# Substitutions in an antibody Fv against the copper chaperone CopZ

The target is CopZ, a small bacterial copper chaperone. The site in question combines a helical face with neighbouring loops, and the binder is an antibody Fv.

Target sequence: MAETKIAIEGMSCQHCVMAVKKALGSVPGILETDVQIGSASVKFDDSKAKKEDIENSIEKAGYKVVRK

Starting Fv: VH: EVQLVQSGAEVKKPGSSVKVSCKASGGNFRMSLISWVRQAPGQGLEWMGGIAPFLDEINYAQKFQGRVTITADESTSTAYMELSSLRSEDTAVYYCARKSLPDEDVVISWGQGTLVTVSS VL: NFMLTQPHSVSESPGKTVTISCTRSSGSIGSEFVYWYQQRPGSAPTTVIYRNDKRPSGVPDRFSGSIDSSSNSASLTISGLKTEDEADYYCQSYETTTIAMVFGGGTKLTVL

In silico complex, binder last:
């Protein structure tokens, strides 16, 4: 089991939170999500998903992931 | 610039149906919340229902459940509202309203309105 | 779930300031953003305030919005009133976790 916290730009309201949460729900291996304006905390089965899969699902939903 | 253009005014008989279109320009249509709001003469704004393609969600106000159908065509960036079993009380201006996401300026834009007159 | 209540009408003289209230019946006013719309006779509504207190581009800075948790209400304040501000004004919030809109009953502003 792995955990990551992802900073997200372009989230301005609770409908954005709903959209990110829906996008994450379609990624195989997600165990828990906590989505707030500006961020997502995700617990996942790292045998089924990678951090890149999580980041890509958020960007596909139209939001920008902040990467170091 | 986000603009909403609605179909033209209609005169309908009681018991028939009307379908109003709302074509959106600008922004990402899928990242929209499209709401249908009506206003009877001299009255306030009344929410009828909405569609959010980005959530795969459609909601109807309880008052209109069973009579209203809301759809969207992403290929033409057009939302539709169909109201059936029309009565004289359904005479109103029908508006679409769009909330665009993930917009930096989360502003609701309104269509010009569509007058639907129901008379015998 | 909740209602938004506005005064039916308000009036004030040109150059003065008016405040239109929008009181929420249950749950906190701060739990969802408040939007304000202006509707002139014969026209579609236009947004004058979004997300409680933000102005869209092109809306004069004499329009302002606020919320007050103690009275569980939002307010639209228009300073330096002009005759062109005469219109109906509506507040609106979304229901929690849905796409449903809840409108206030509307306020007719008369500038005399």
């Amino acid at each position: 089991m792995a955990e990551t916290k992802i900073a997200i730009e372009g989230m301005s309201c609770q409908h954005c939170v709903m959209a990110v949460k829906k996008a994450l729900g379609s990624v195989p291996g997600i165990l828990e999500t906590d989505v707030q304006i500006g961020s997502a905390s995700v617990k996942f089965d790292d045998s089924k998903a990678k951090k890149e899969d999580i980041e890509n699902s958020i960007e596909k939903a139209g939001y920008k992931v902040v990467r170091k | 610039e986000v603009q909403l253009v609605q179909s033209g005014a209609e005169v309908k008989k009681p018991g028939s149906s009307v379908k109003v279109s709302c074509k959106a320009s600008g922004g990402n249509f899928r990242m929209s919340l499209i709401s249908w709001v009506r206003q009877a003469p001299g009255q306030g704004l009344e929410w009828m229902g909405g569609i959010a393609p980005f959530l795969d969600e459609i909601n109807y106000a309880q008052k209109f459940q069973g009579r209203v159908t809301i759809t969207a065509d992403e290929s033409t960036s057009t939302a539709y509202m169909e109201l059936s079993s029309l009565r004289s009380e359904d005479t109103a201006v029908y508006y679409c309203a769009r909330k665009s996401l993930p917009d930096e300026d989360v502003v609701i834009s309104w269509g010009q309105g569509t007058l639907v007159t129901v008379s015998s | 779930n909740f209602m938004l209540t506005q005064p039916h009408s308000v009036s004030e003289s040109p150059g003065k300031t008016v405040t239109i209230s929008c009181t929420r019946s249950s749950g906190s006013i701060g739990s969802e953003f408040v939007y304000w719309y202006q509707q002139r006779p014969g026209s579609a509504p236009t947004t004058v305030i979004y997300r409680n207190d933000k102005r869209p581009s092109g809306v004069p800075d004499r329009f302002s919005g606020s919320i007050d948790s103690s009275s569980n209400s939002a307010s639209l304040t228009i300073s330096g009133l002009k005759t062109e501000d005469e219109a109906d004004y509506y507040c609106q919030s979304y229901e929690t976790t849905t796409i449903a809109m809840v409108f206030g009953g509307g306020t007719k502003l008369t500038v005399l």

Every structure and outcome here comes from computation, and none has been confirmed by experiment. Numbering is sequential along each chain, not by an antibody scheme.

In the starting model, target His15 is surrounded by heavy Leu33, Phe54, Lys99 and Leu101 and light Tyr94 and Thr98. Heavy Leu55 covers target Met18 and Ala19, and heavy Asp56 pairs with target Lys22. Each design is compared with the template, meaning the best design so far.

## 1. Light Phe33→Asp

The binder is changed by light Phe33→Asp, and the predicted result is impaired binding. The CDR-L1 phenylalanine rests against target Cys13, whereas the aspartate variant cannot be placed reliably. A small, charged group is probably a poor replacement for a ring beside sulfur.

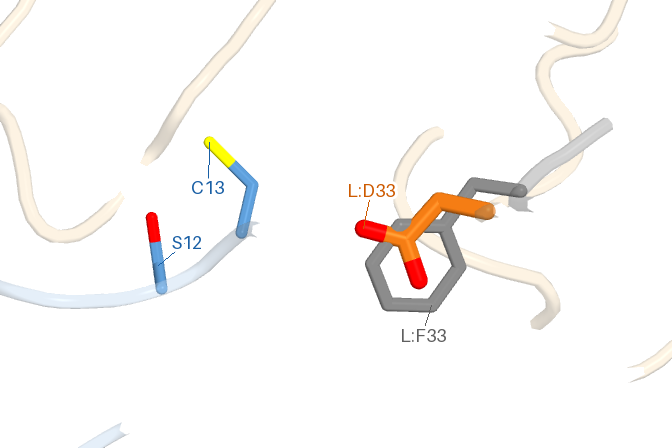
Light Phe33→Asp near target Ser12 and Cys13, with the old side chain gray, the new one orange and target residues blue. Throughout, dashed lines are the polar contacts of just the one model drawn; some don't hold up in repeat predictions, and the text doesn't count them.

## 2. Light Ile99→Ser

The light Ile99→Ser variant is predicted to be a weaker binder than the template. This CDR-L3 isoleucine only grazes target His15, yet with serine the model finds no convincing arrangement. So faint a contact doesn't explain the loss. The starting Fv remains the template.

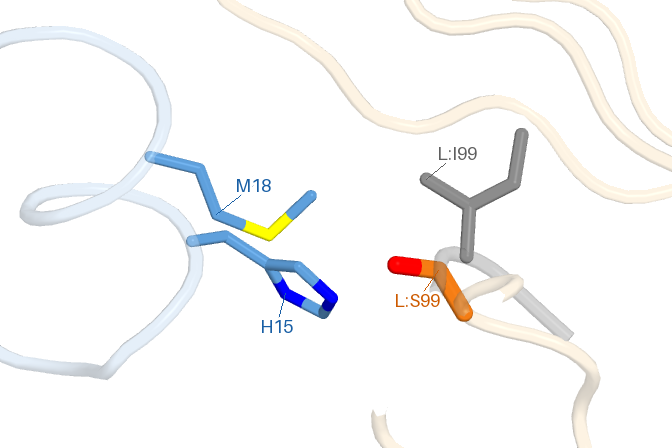
Light Ile99→Ser, with the variant overlaid on the earlier pose, near target His15 and Met18.

## 3. Heavy Pro102→Arg

On the prediction, I'd call heavy Pro102→Arg a big winner for binding. Both residues lie against target Gly62 and Tyr63, but the surroundings shift. Heavy Phe54 gains target Lys22 and Ala23, and heavy Lys99 settles against target His15 as heavy Leu33 eases away from it. Removing proline's backbone constraint may let CDR-H3 seat the Fv better. This design becomes the template.

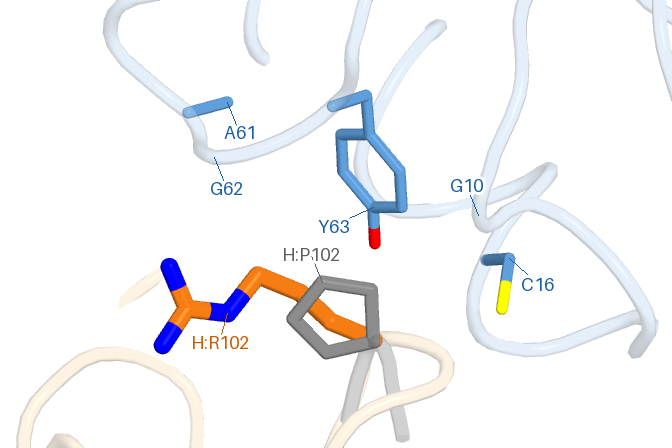
Heavy Pro102→Arg among target Gly10, Cys16, Ala61, Gly62 and Tyr63.

## 4. Heavy Leu101→Phe

The complex bearing heavy Leu101→Phe is predicted to be far looser than the template's. In CDR-H3, the leucine fits against target His15 and Ala19 and has a backbone hydrogen bond with target Tyr63. With phenylalanine, no dependable binding mode emerges, which suggests that this space cannot take a larger, rigid ring.

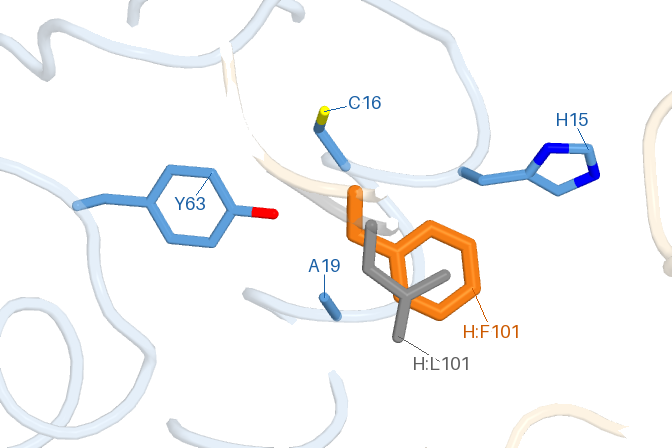
Heavy Leu101→Phe beside target His15, Cys16, Ala19 and Tyr63.

## 5. Heavy Met31→Glu / light Ile99→Ser

The binder with heavy Met31→Glu / light Ile99→Ser roughly matches the template in computed binding, though it docks differently. Heavy Met31 leans on target Tyr63, while the glutamate has no consistent partner. Light position 99 goes from brushing target His15 and Met18 to brushing target Lys68. With the pose altered, the tie says little about either substitution at the original interface, and neither is kept.

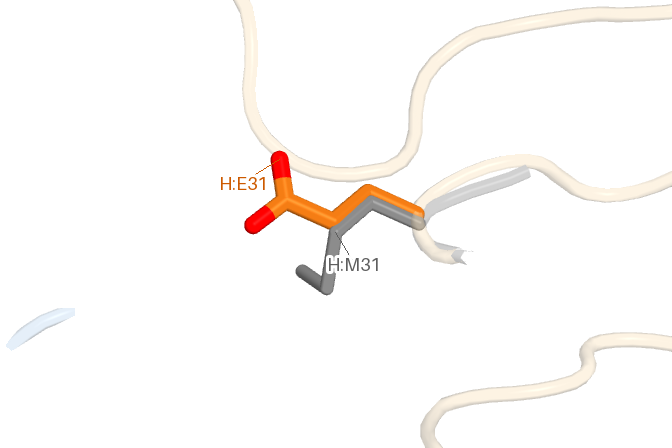
Heavy Met31→Glu, with the old binder overlaid on the new pose and no target residue near enough to draw.

## 6. Heavy Arg102→Leu

With heavy Arg102→Leu, binding is expected to increase relative to the template. Leucine keeps the contacts with target Gly62 and Tyr63, so this patch seems to need nonpolar cover more than charge, and leucine may cost less to bury. The gain comes even though heavy Leu101 loses target Ala19 and heavy Asp103 loses a backbone hydrogen bond with target Gly10. The leucine is carried forward.

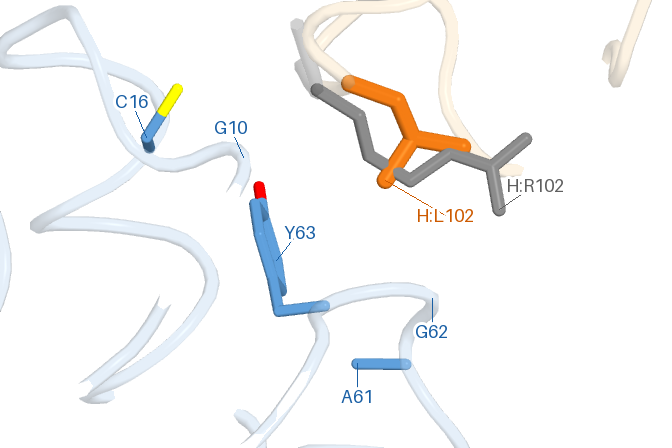
Heavy Arg102→Leu among target Gly10, Cys16, Ala61, Gly62 and Tyr63.

## 7. Heavy Leu101→Ile

The substitution is heavy Leu101→Ile, and what follows is a large predicted impairment. Isoleucine retains the backbone hydrogen bond with target Tyr63 but gives up the packing against target His15. Heavy Phe54 also loses target Lys22, Ala23 and Ala61, and new contacts from heavy Leu55 and Lys99 don't compensate. The two residues are isomers, so I infer that shape matters here, as the phenylalanine result also suggests.

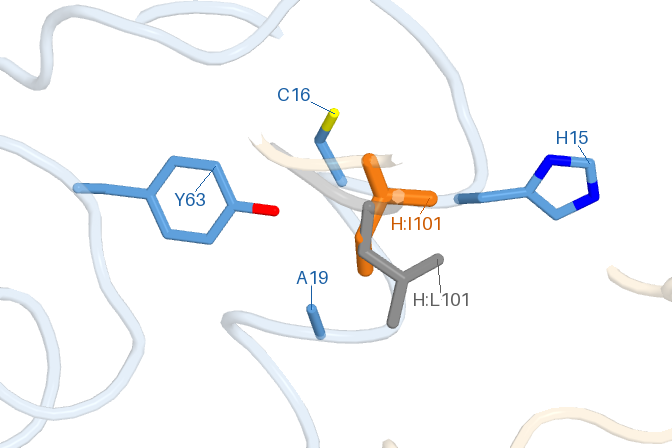
Heavy Leu101→Ile beside target His15, Cys16, Ala19 and Tyr63.

## 8. Heavy Glu57→Asp / light Phe33→Arg

The heavy Glu57→Asp / light Phe33→Arg variant is modelled as a much weaker binder than the template. Beforehand, heavy Glu57 lies along target Met18 and light Phe33 covers target Ser12 and Cys13. Afterwards, the Fv's placement is uncertain. Losing the ring is a plausible cause given design 1, but the two substitutions aren't separated.

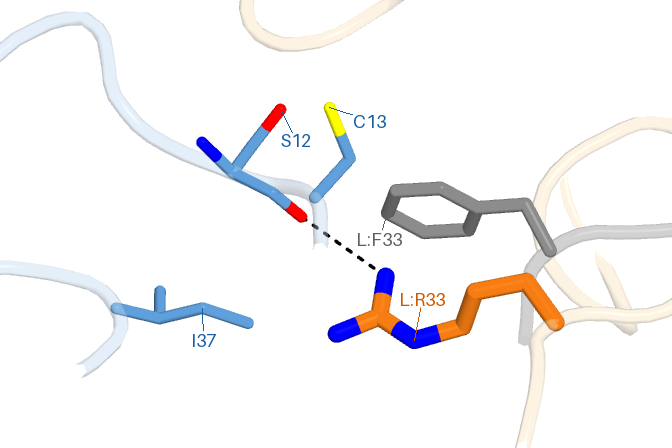
Light Phe33→Arg near target Ser12, Cys13 and Ile37.

## 9. Light Glu95→Gln / Thr97→Gly

I'd call light Glu95→Gln / Thr97→Gly a predicted winner. In CDR-L3, position 95 loses its faint contact with target His15, and position 97 still just skims target Met18. Heavy Glu57 also loosens from that methionine. These contacts don't account for the gain, though removing a charge or freeing the loop could contribute. Both substitutions enter the template.

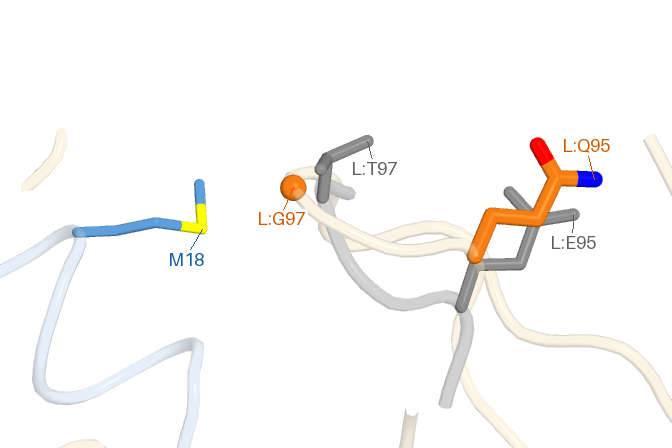
Light Glu95→Gln / Thr97→Gly with target Met18.

## 10. Light Gly97→Asn

The complex with light Gly97→Asn is predicted to be about as tight as the template's. Asparagine keeps the glancing contact with target Met18 and adds another with target Gln14. Glycine's particular flexibility therefore seems unnecessary at this rim position, but with nothing gained, glycine stays.

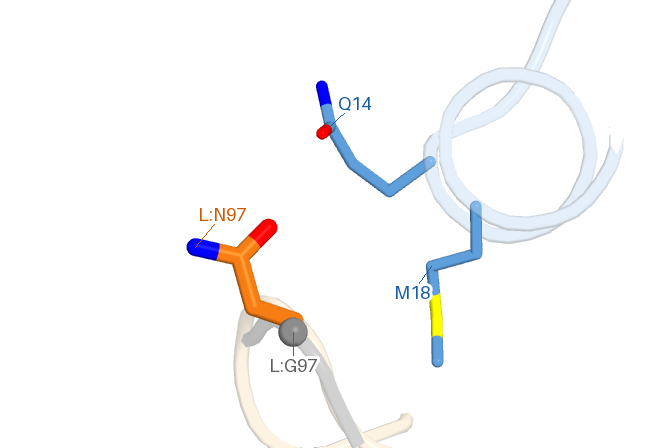
Light Gly97→Asn near target Gln14 and Met18.

## 11. Heavy Asp56→Tyr

The binder with heavy Asp56→Tyr underperforms the template in predicted binding. The CDR-H2 aspartate forms a salt bridge with target Lys22, while tyrosine merely lies against it. Heavy Asp103 also loses its packing with target Met11. A complementary charge appears to serve this lysine better than an aromatic surface does.

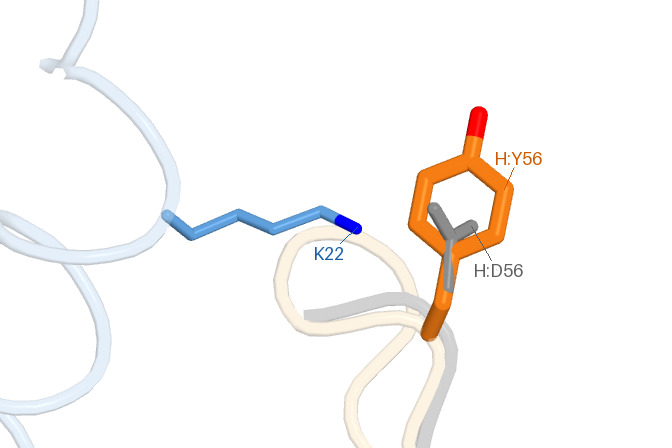
Heavy Asp56→Tyr beside target Lys22.

## 12. Heavy Phe54→Asp / light Glu32→Asp

With heavy Phe54→Asp / light Glu32→Asp, binding is expected to fall sharply relative to the template. The ring spans target Ala19, Lys22, Ala23 and Ala61, whereas its replacement makes only a backbone hydrogen bond with Lys22. The shorter light Asp32 hardly reaches target Gln14.

Elsewhere, heavy Arg30 comes near the like charge of target Lys22, and heavy Asp103 lets go of target Met11. I suspect the uncovered alanine patch matters most, although neither substitution is tested alone.

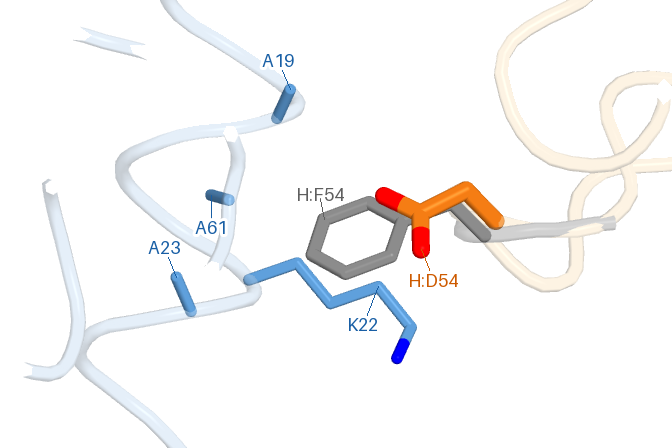
Heavy Phe54→Asp among target Ala19, Lys22, Ala23 and Ala61.

## 13. Heavy Met31→Arg / light Glu32→Leu

The binder is changed by heavy Met31→Arg / light Glu32→Leu, and predicted binding suffers. In this template, heavy Met31 only skirts target Ala19, Ala61 and Tyr63. Arginine adds hydrogen bonds to the backbone of target Lys60 and Ala61, while light Leu32 largely withdraws from target Gln14.

Other light residues gain hydrogen bonds with target Ser12 and Gln14, but heavy Phe54 loses target Lys22 and Ala23. The extra hydrogen bonds, which compete with water, may not repay the lost packing.

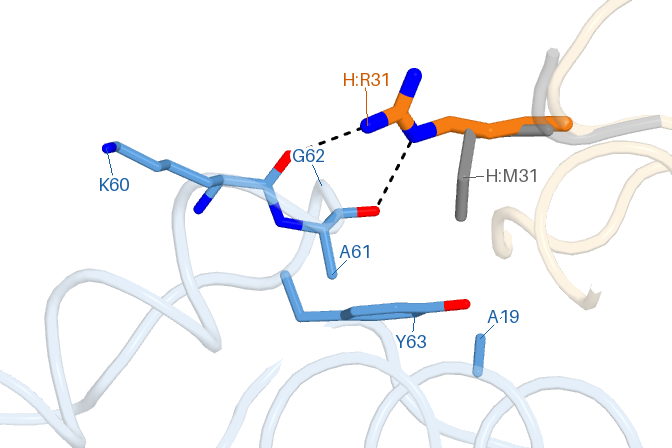
Heavy Met31→Arg near target Ala19, Lys60, Ala61, Gly62 and Tyr63.

## 14. Heavy Met31→Phe

The heavy Met31→Phe variant is computed to be a far weaker binder than the template. The ring trades methionine's faint contacts for firmer contact with target Ala61, and heavy Asp103 loses its packing with target Met11. A rigid group in CDR-H1 may disturb how the Fv sits, but these small changes don't fully explain so large a drop.

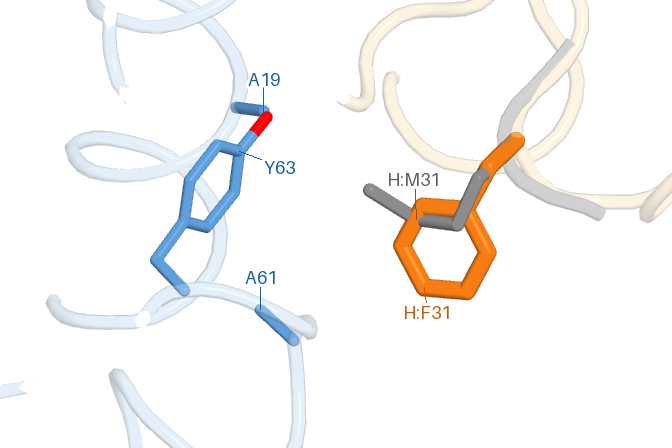
Heavy Met31→Phe near target Ala19, Ala61 and Tyr63.

## 15. Heavy Leu33→Ile / light Glu32→Asp

Going by the model, I'd call heavy Leu33→Ile / light Glu32→Asp a winner for binding. Heavy Ile33 sits against target His15, which the leucine scarcely reaches, while light Asp32 again draws back from target Gln14. Better enclosure of the histidine is a reasonable explanation, but the credit belongs to the pair. Both are carried forward.

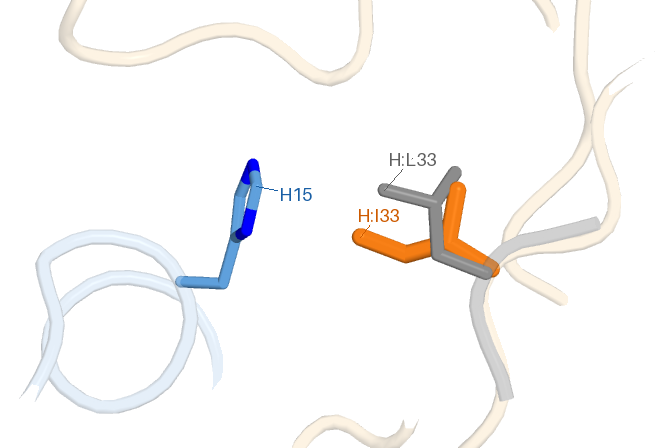
Heavy Leu33→Ile beside target His15.

## 16. Heavy Glu57→Met

The complex bearing heavy Glu57→Met is expected to be about as tight as the template's. Methionine turns a marginal contact with target Met18 into proper packing, and light Asp32, Gln95 and Gly97 gain hydrogen bonds with target Gln14. These additions may be too exposed to contribute much, and the template is unchanged.

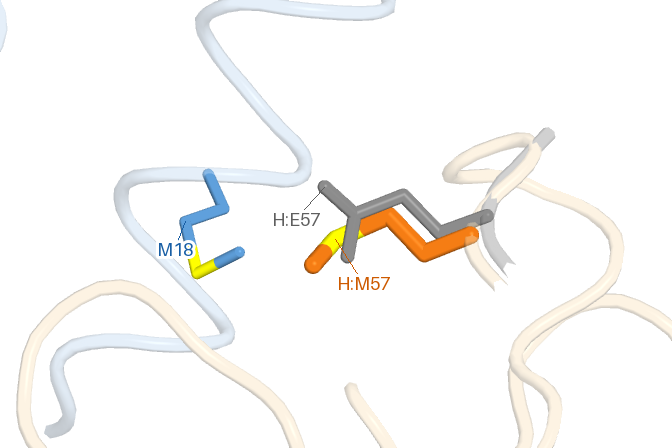
Heavy Glu57→Met beside target Met18.

## What CopZ wants from a binder

The best overall is design 15, predicted to bind far better than the start. It carries heavy Leu33→Ile / Pro102→Leu and light Glu32→Asp / Glu95→Gln / Thr97→Gly, and its interface is modelled with confidence.

Final Fv: VH: EVQLVQSGAEVKKPGSSVKVSCKASGGNFRMSIISWVRQAPGQGLEWMGGIAPFLDEINYAQKFQGRVTITADESTSTAYMELSSLRSEDTAVYYCARKSLLDEDVVISWGQGTLVTVSS VL: NFMLTQPHSVSESPGKTVTISCTRSSGSIGSDFVYWYQQRPGSAPTTVIYRNDKRPSGVPDRFSGSIDSSSNSASLTISGLKTEDEADYYCQSYQTGTIAMVFGGGTKLTVL

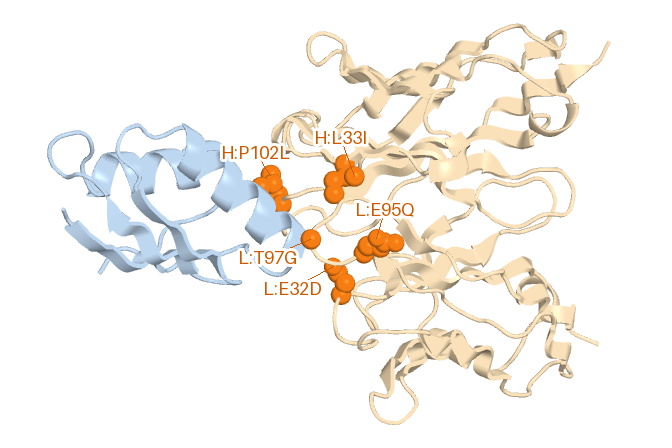
The whole final complex, with the target pale blue, the binder pale orange and side chains that differ from the start as orange spheres.

The predictions favor a snug enclosure of target His15. Heavy Ile33, Lys99 and Leu101 and light Tyr94 surround it, with hydrogen bonds from heavy Lys99 and the backbone of light Thr98. At heavy 101, leucine is strongly preferred to isoleucine or phenylalanine.

Around that centre, they favor nonpolar cover: heavy Phe54 over the target's alanines, light Phe33 on target Cys13, and leucine at heavy 102, ahead of arginine and then proline, on target Gly62 and Tyr63. An acid at heavy 56 suits target Lys22. Heavy Leu55 on target Met18 and Ala19, and heavy Asp103 along target Gly10 to Ser12, complete the interface, though neither is varied.

They argue against replacing either phenylalanine with a charged residue, giving up the salt bridge, or putting a bulky ring at heavy 31. Extra contacts with target Gln14 and Met18 bring no clear predicted benefit, so the fit around the centre deserves priority.